Substitutions in a minibinder against a Sphingomonadales MaoC-like domain

The surface covered by this 90-residue minibinder lay on a MaoC-like domain-containing protein from Sphingomonadales and consisted mainly of loops bordered by helix and strand. All structures were models, and their effects on binding were computed rather than measured.

Target sequence: MDEDVAVRLVGRTYVSETLLIDQPMIDAFAETTFDRQFIHIDPERAAATPFGGTIAHGFLLLSLLPHLHERAPRPTQPPIAMGINYGFDRVRFVRPVRAGAIVRARFTVAELVEKQPGRFQQTLDVELLVDGAEAPALVARWITQFVVAA

Starting binder sequence: SSFSSNEDIELAKELVKEILEILDETEPEDFNLYEVQQVVAAYQGKDPHFEADLLVKLLQEIEDNDASPEEAYEIVKKEAEELLKELEAQ

In silico complex, binder last:
């Protein structure tokens, strides 16, 4: 039964709701992480760079994945009682994300393995998409674990 | 002034050489403009008075025109080689 669910979910793709990446969000992340580089927090200086304005931290974008995943309509599956952010096999930051950009994440289930009864390890191929751009800004292979509800 | 120009010229040479190293290590179809954009911004961070206006404008135009990786590679390589030649003649 659980094996049949995994077979149906692997290969499925789903897309999150949009999220505005605004300057206050970037400023808050800069303060929290101590990454106050001018390209993130100084609009005047950032405007003179190849980016043309301030950009989001790559780690900020990565940190938003759980939120984006929660707000993505997903294929039918058993209810989840608990989820764990386990790690990544790979992350690439491939395009800048300007303050004011609207993003969404596309998730593809690459693997789904039952490690123990009711406990699954899921590998997601992730693409962070930016409105108005053809290529993703971030690509990742994200590993989560979750326990299904009874 | 000429004193300030000499430091700017040496910093610009360093920048251009780093860009050329990136290109030399990269196949044109694998070129990522973002890597070069980041290097330019890093040099602007080292010295707030460092002027890279022509290169900044070029990189912005490549991005705005949605150039393919191969097209961006060739444009950046040509400009970097010409700029290095000009800087070394100073």
């Amino acid at each position: 039964m659980d094996e049949d669910v995994a077979v149906r979910l692997v290969g499925r793709t789903y897309v999150s709701e949009t999220l505005l990446i605004d300057q206050p969000m970037i400023d808050a992340f800069a303060e929290t992480t101590f990454d106050r580089q001018f390209i993130h927090i100084d609009p005047e200086r950032a405007a003179a760079t190849p980016f043309g304005g301030t950009i989001a931290h790559g780690f900020l974008l990565l940190s938003l994945l759980p939120h984006l995943h929660e707000r993505a309509p997903r294929p039918t599956q058993p209810p989840i009682a608990m989820g764990i952010n386990y790690g990544f096999d790979r992350v690439r930051f491939v395009r800048p994300v300007r303050a004011g950009a609207i993003v969404r994440a596309r998730f593809t289930v690459a693997e789904l393995v039952e490690k123990q009864p009711g406990r699954f390890q899921q590998t997601l191929d992730v693409e962070l998409l930016v409105d108005g751009a053809e290529a993703p800004a971030l690509v990742a292979r994200w590993i989560t674990q979750f326990v299904v509800a009874a | 002034s000429s004193f300030s120009s000499n430091e700017d010229i040496e910093l610009a040479k360093e920048l251009v050489k780093e860009i050329l190293e990136i290109l030399d290590e990269t196949e044109p179809e694998d070129f990522n403009l973002y890597e070069v954009q980041q290097v330019v911004a890093a040099y602007q961070g080292k010295d707030p008075h460092f002027e890279a206006d022509l290169l900044v404008k070029l990189l912005q135009e490549i991005e705005d025109n949605d150039a393919s990786p191969e097209e961006a590679y060739e444009i950046v390589k040509k400009e970097a080689e010409e700029l290095l030649k000009e800087l070394e003649a100073q």

The binder's second and third helices enclosed target Thr49, Pro50 and Phe51 and reached a neighbouring stretch from target Phe93 to Pro96. Each step made substitutions in the working design, the best binder up to that point, and was compared with it.

The first step was Q37S+Q44K. Binder Gln37 had packed against target Pro50 and Phe51, while Gln44 lay against target Thr49 and hydrogen-bonded to the Ala48 backbone. The pair was predicted to be affinity-reducing. Ser37 retained its neighbours, but Lys44 merely rested on target Ala48, so the missing hydrogen bond may have contributed.

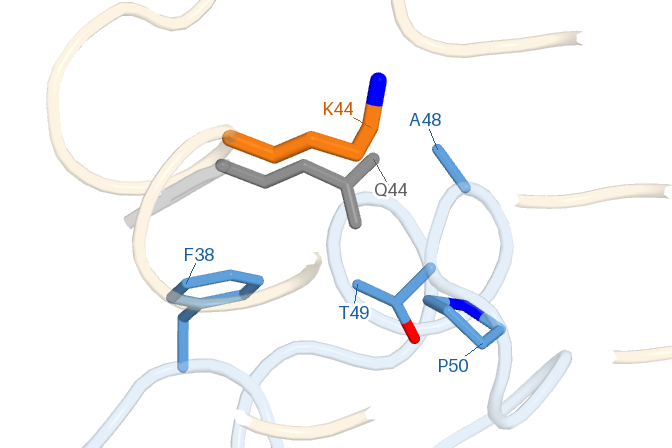
Q44K near target Phe38, Ala48, Thr49 and Pro50, with the old side chain gray, the new one orange and target residues blue. Dashes in these pictures mark polar contacts in a single prediction; a bond that most other predictions lack is treated as absent in the text.

Q44Y+Q60T replaced the binder glutamines that hydrogen-bonded to the backbone of target Ala48 and Thr49, respectively. This variant's predicted binding was weaker than that of the working design. Tyr44 packed on both residues and bonded through its backbone to target Arg45, while the short Thr60 only grazed target Pro50. The new contacts apparently did not repay the loss of both original bonds.

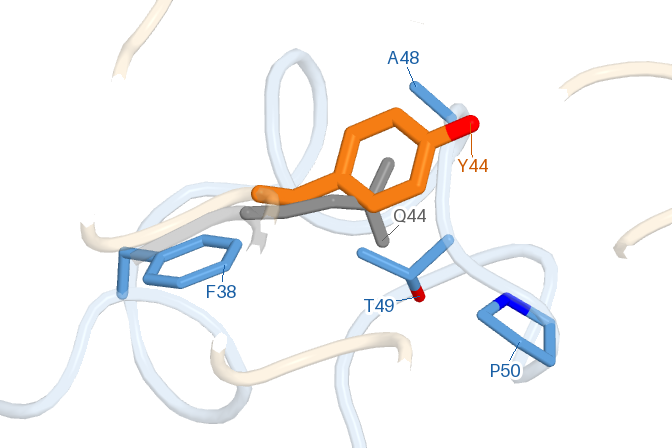
Q44Y with target Phe38, Ala48, Thr49 and Pro50.

Q37W+L59W changed two binder residues that flanked target Pro50. If these substitutions were made, binding would probably be severely compromised. No reliable bound arrangement emerged, perhaps because two indole rings could not fit around the proline.

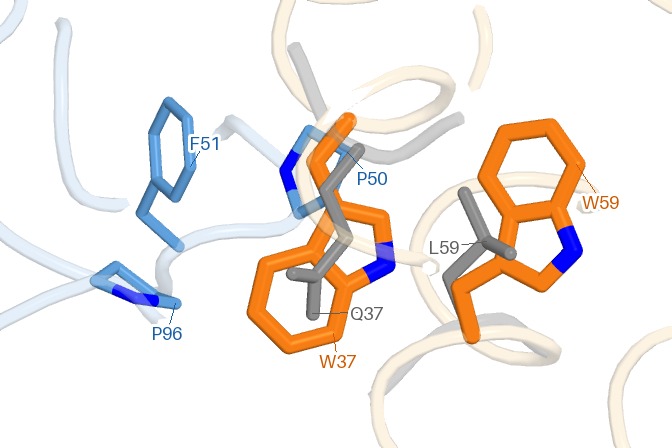
Q37W+L59W with target Pro50, Phe51 and Pro96.

Q44E+L59N altered the binder's hydrogen-bond partner for target Ala48 and its leucine against target Pro50. In their presence, modelled binding appeared greatly diminished, and the binder's position was uncertain. Glutamate cannot donate a side-chain hydrogen bond as glutamine does, and asparagine offers a proline ring little nonpolar surface; either could have mattered.

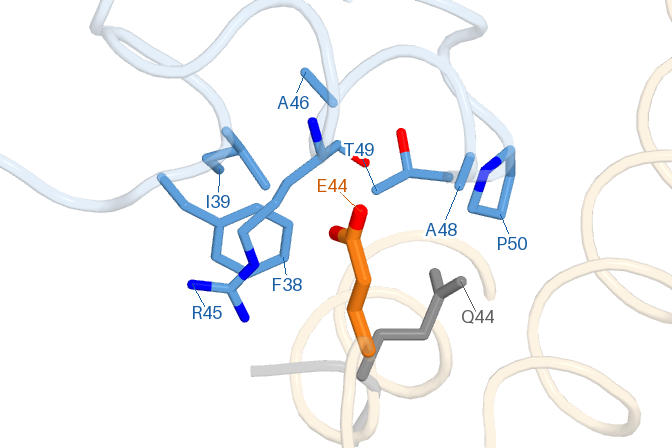
Q44E, overlaid on the earlier design's pose, with target Phe38, Ile39, Arg45, Ala46 and Ala48 to Pro50.

N32G+V56L involved binder Asn32, a loop residue brushing target Phe93 and Val94, and Val56, seated on target Thr49 and Pro50. After the change, predicted affinity was much lower. No dependable complex was obtained. Leucine may have crowded the valine's site, or glycine may have loosened the loop.

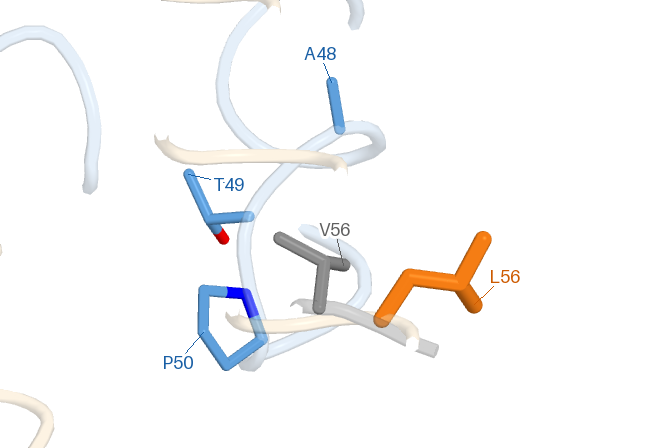
V56L, overlaid on the earlier design's pose, with target Ala48, Thr49 and Pro50.

Y34V+A41L replaced binder Tyr34, which spanned target Phe51 and Phe93 to Pro96, and Ala41, which faced target Thr49. The prediction classed the pair as strongly affinity-reducing, with no well-defined binding mode. Valine could hardly cover the same surface as an aromatic ring, and leucine may have been too large for the alanine's space.

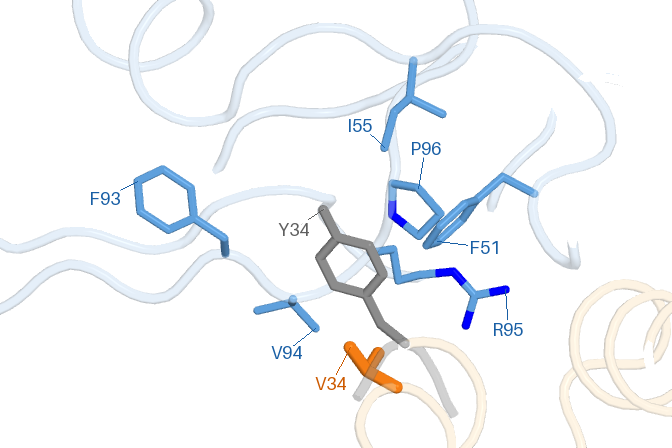
Y34V with target Phe51, Ile55 and Phe93 to Pro96.

N32M+E63D changed the binder's light contact with target Phe93 and Val94 and its salt bridge to target Arg95. Computed binding was on par with that of the working design, and the variant was not kept. Met32 remained peripheral and Asp63 preserved the bridge, suggesting that the flexible arginine could accommodate a shorter acid.

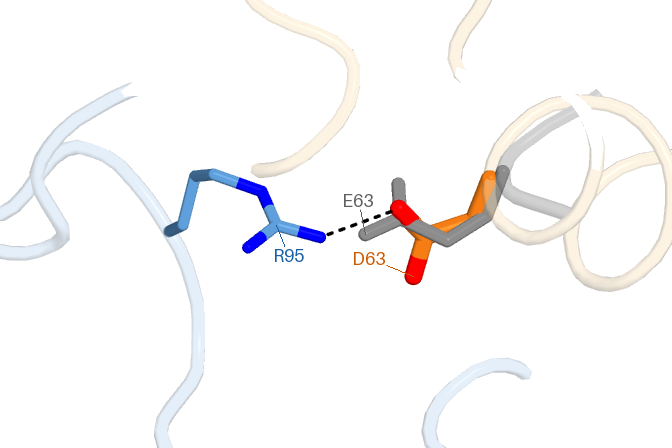
E63D with target Arg95.

Q37M+D66E altered binder Gln37, beside target Pro50 and Phe51, and Asp66, a loop residue without a stable target contact. Binding was predicted to improve, and this became the working design. Met37 offered the same two rings a less polar side chain. Glu66, one methylene longer than aspartate, formed a salt bridge with target Arg95, packed against it and target Ala133 and Glu134, and hydrogen-bonded to the backbone of target Glu134 and Ala135. That added reach was a plausible benefit, although neither substitution was tested alone.

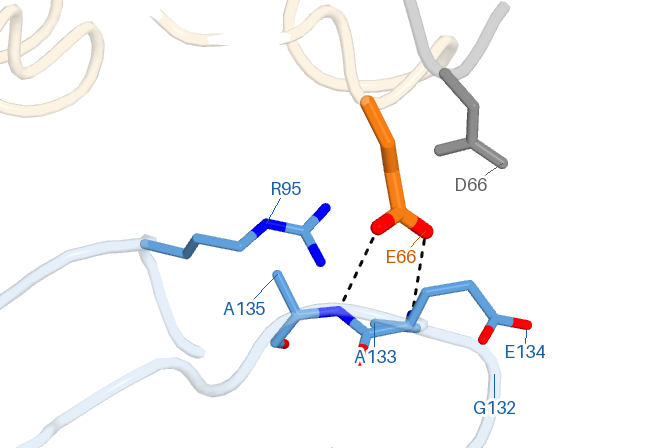
D66E with target Arg95 and Gly132 to Ala135.

Y34F+A41Y removed the hydroxyl from the binder ring lying between target Phe51 and Pro96 and enlarged the alanine against target Thr49. With both present, predicted binding fell sharply and no trustworthy placement was found. As in Y34V+A41L, bulk at position 41 was a likely burden, though a role for the hydroxyl could not be excluded.

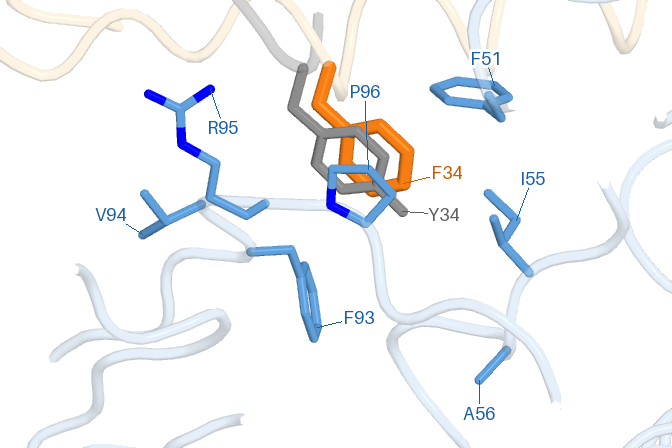
Y34F with target Phe51, Ile55, Ala56 and Phe93 to Pro96.

V56A+L59P changed two residues of the binder's third helix that both touched target Pro50. Afterwards, computed affinity was far lower. Ala56 scarcely reached the proline, although Pro59 still packed on it. Binder Gln60 lost its contacts with target Thr49 and Pro50, and Glu66 its hydrogen bond to target Glu134. Such widespread losses were consistent with proline distorting the helix.

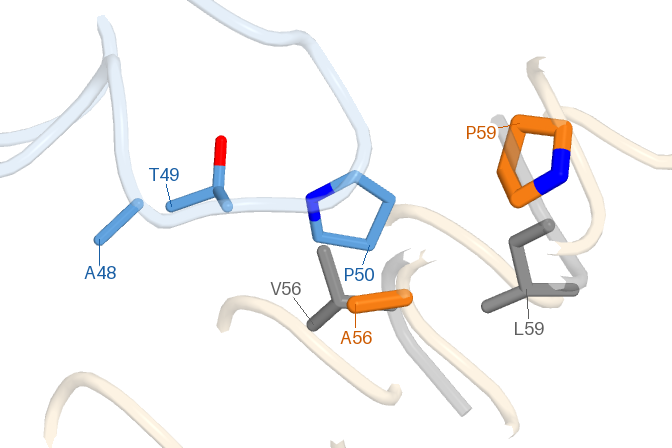
V56A+L59P with target Ala48, Thr49 and Pro50.

S2E+D53K involved two binder residues that made no lasting contact with the target. The pair was predicted to be affinity-enhancing and joined Q37M+D66E in the working design. Neither new residue engaged the target, so the contacts did not explain the gain.

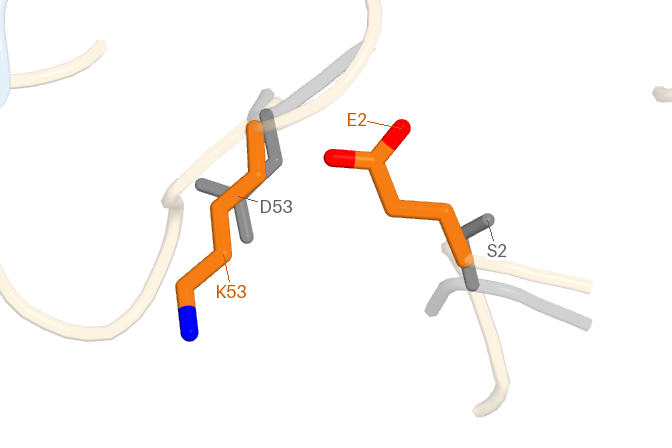
S2E+D53K, with no target residue close enough to be drawn.

N6K+L23A changed two residues in the binder's first helix, both without steady target contacts. Predicted binding roughly matched that of the working design, which was retained. The replacements likewise stayed clear of the interface, probably explaining the lack of effect.

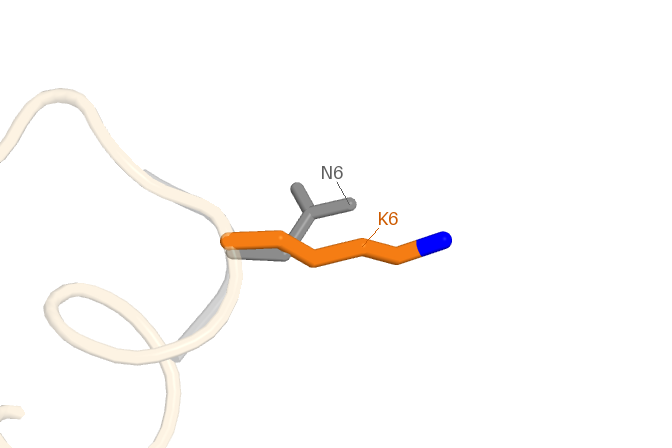
N6K, with no target residue close enough to be drawn.

L59F+E66S replaced the binder leucine on target Pro50 and the glutamate linking target Arg95 to the Glu134 backbone. Were both made, binding would be expected to suffer badly. The model gave no convincing complex. Serine lacked the charge for a salt bridge, and phenylalanine may have fitted the leucine's site poorly.

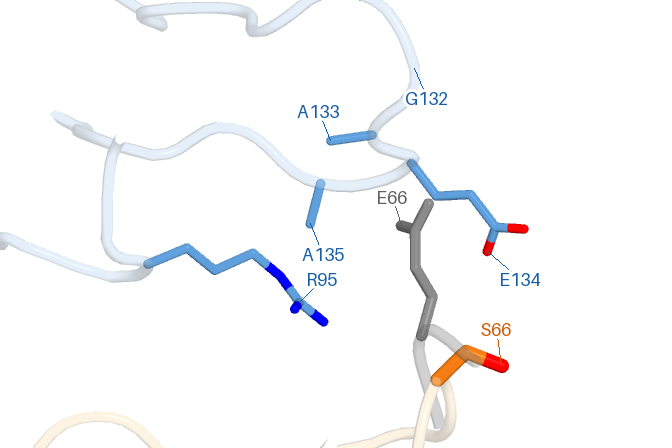
E66S with target Arg95 and Gly132 to Ala135.

G45S+E66K altered binder Gly45, which skimmed target Phe38 and Arg45, and Glu66, which paired with target Arg95 but also lay near the like-charged Glu134. In this variant, modelled binding appeared diminished. Ser45 packed on target Phe38, whereas Lys66 kept only a marginal contact with target Glu134. Pairing with the arginine thus seemed more valuable than relieving repulsion from the glutamate.

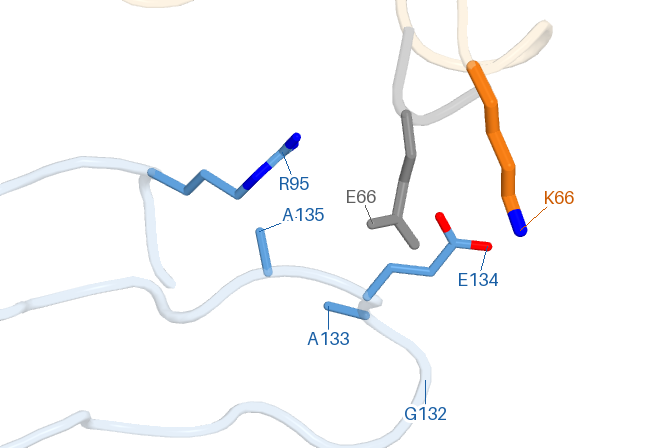
E66K with target Arg95 and Gly132 to Ala135.

E63L+E66D changed both binder glutamates that bridged to target Arg95; Glu63 also touched target Pro96. Predicted affinity afterwards was about the same, and the pair was not adopted. Leu63 packed on both residues and bonded through its backbone to the arginine. Asp66 kept a salt bridge but lost the hydrogen bond to target Glu134, while binder Tyr34 gained contact with target Ile55. Added packing may have offset the polar losses.

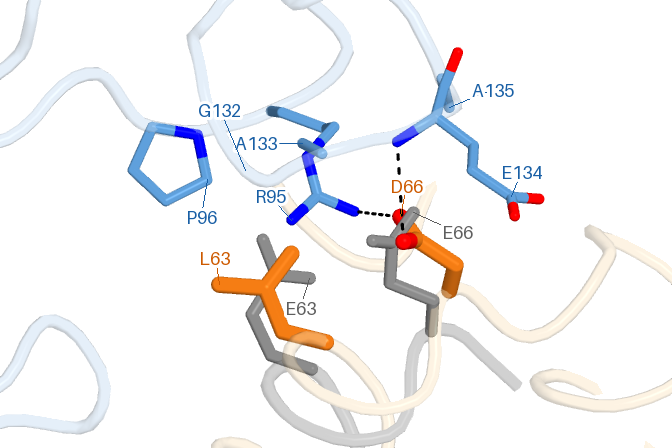
E63L+E66D with target Arg95, Pro96 and Gly132 to Ala135.

V56Y+E63Y replaced binder Val56, against target Thr49 and Pro50, and Glu63, against target Arg95 and Pro96. The computed effect was strongly affinity-reducing, leaving the bound position unresolved. Since leucine had been tolerated at 63, losing that charge seemed a less likely cause than aromatic bulk at either site.

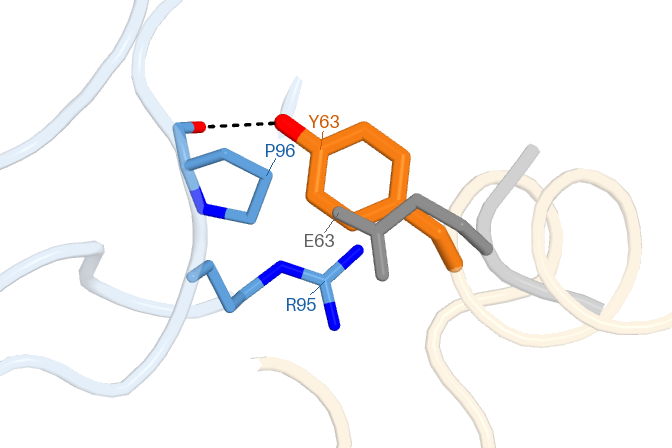
E63Y with target Arg95 and Pro96.

Q38I+Q44L changed binder Gln38, at the fringe of target Phe51, and Gln44, bonded to target Ala48. The variant was predicted to bind more weakly than the working design. Ile38 stayed marginal and binder Ala41 gained contact with target Phe51. Leu44 still packed on target Thr49 but could not make the hydrogen bond, a likely source of the loss.

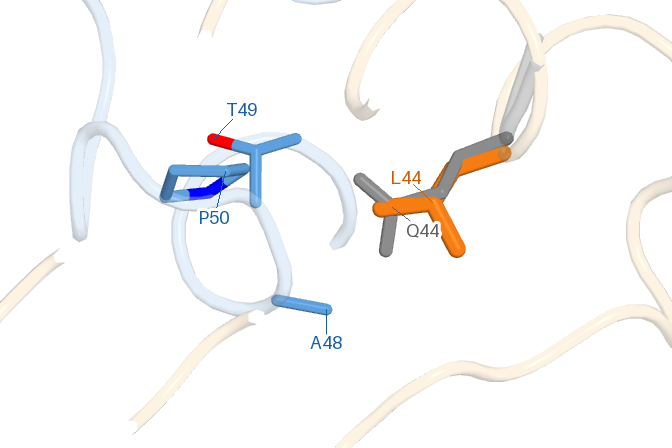
Q44L with target Ala48, Thr49 and Pro50.

Q44R+E63V replaced the binder's hydrogen-bond donor to target Ala48 and one of its salt-bridge partners for target Arg95. With these substitutions, binding would probably be heavily impaired, and no credible docked arrangement was found. Arginine may have been too long for the glutamine's site, while valine removed a charge and favors helices less than leucine.

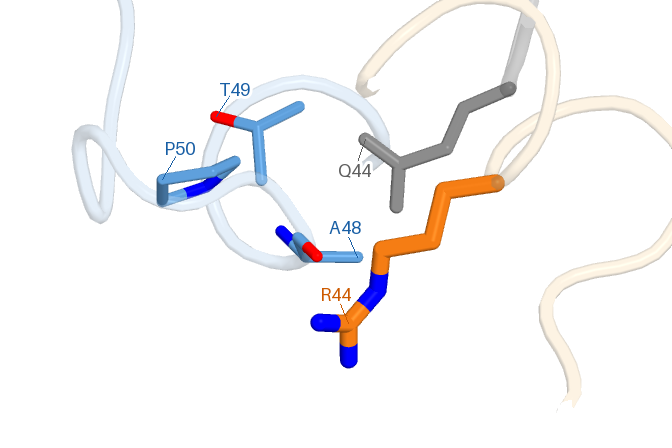
Q44R with target Ala48, Thr49 and Pro50.

The best design carried S2E+Q37M+D53K+D66E. It was predicted to bind better than the starting binder, through a confidently modelled interface.

Final binder sequence: SEFSSNEDIELAKELVKEILEILDETEPEDFNLYEVMQVVAAYQGKDPHFEAKLLVKLLQEIEDNEASPEEAYEIVKKEAEELLKELEAQ

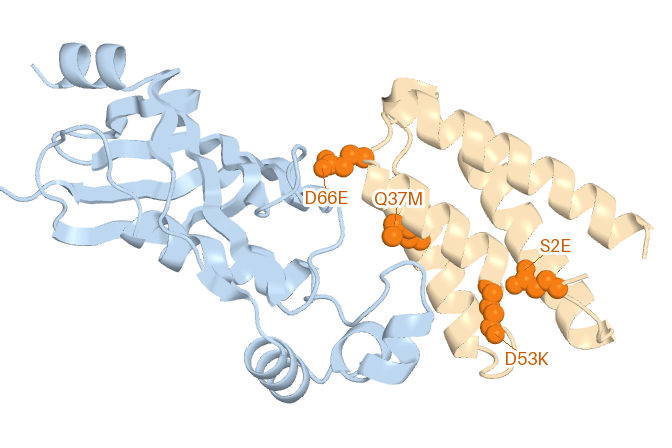
The final complex, with the target pale blue, the binder pale orange and side chains differing from the start as orange spheres.

The predictions favored close, mostly nonpolar packing around target Thr49, Pro50 and Phe51, supplied by binder Met37, Val40, Ala41, Val56 and Leu59, with Tyr34 extending across to target Phe93 through Pro96. They also favored glutamines at binder positions 44 and 60, hydrogen-bonded to that target loop's backbone. Target Arg95 was best served by an acid at binder position 66, while position 63 accepted glutamate, aspartate or leucine in the combinations tried. Because substitutions came in pairs, these individual preferences remained inferences. The predictions argued against added bulk at binder positions 41, 56 and 59, proline or a small polar residue at 59, replacing Tyr34 or Gln44, and removing or reversing the charge at 66.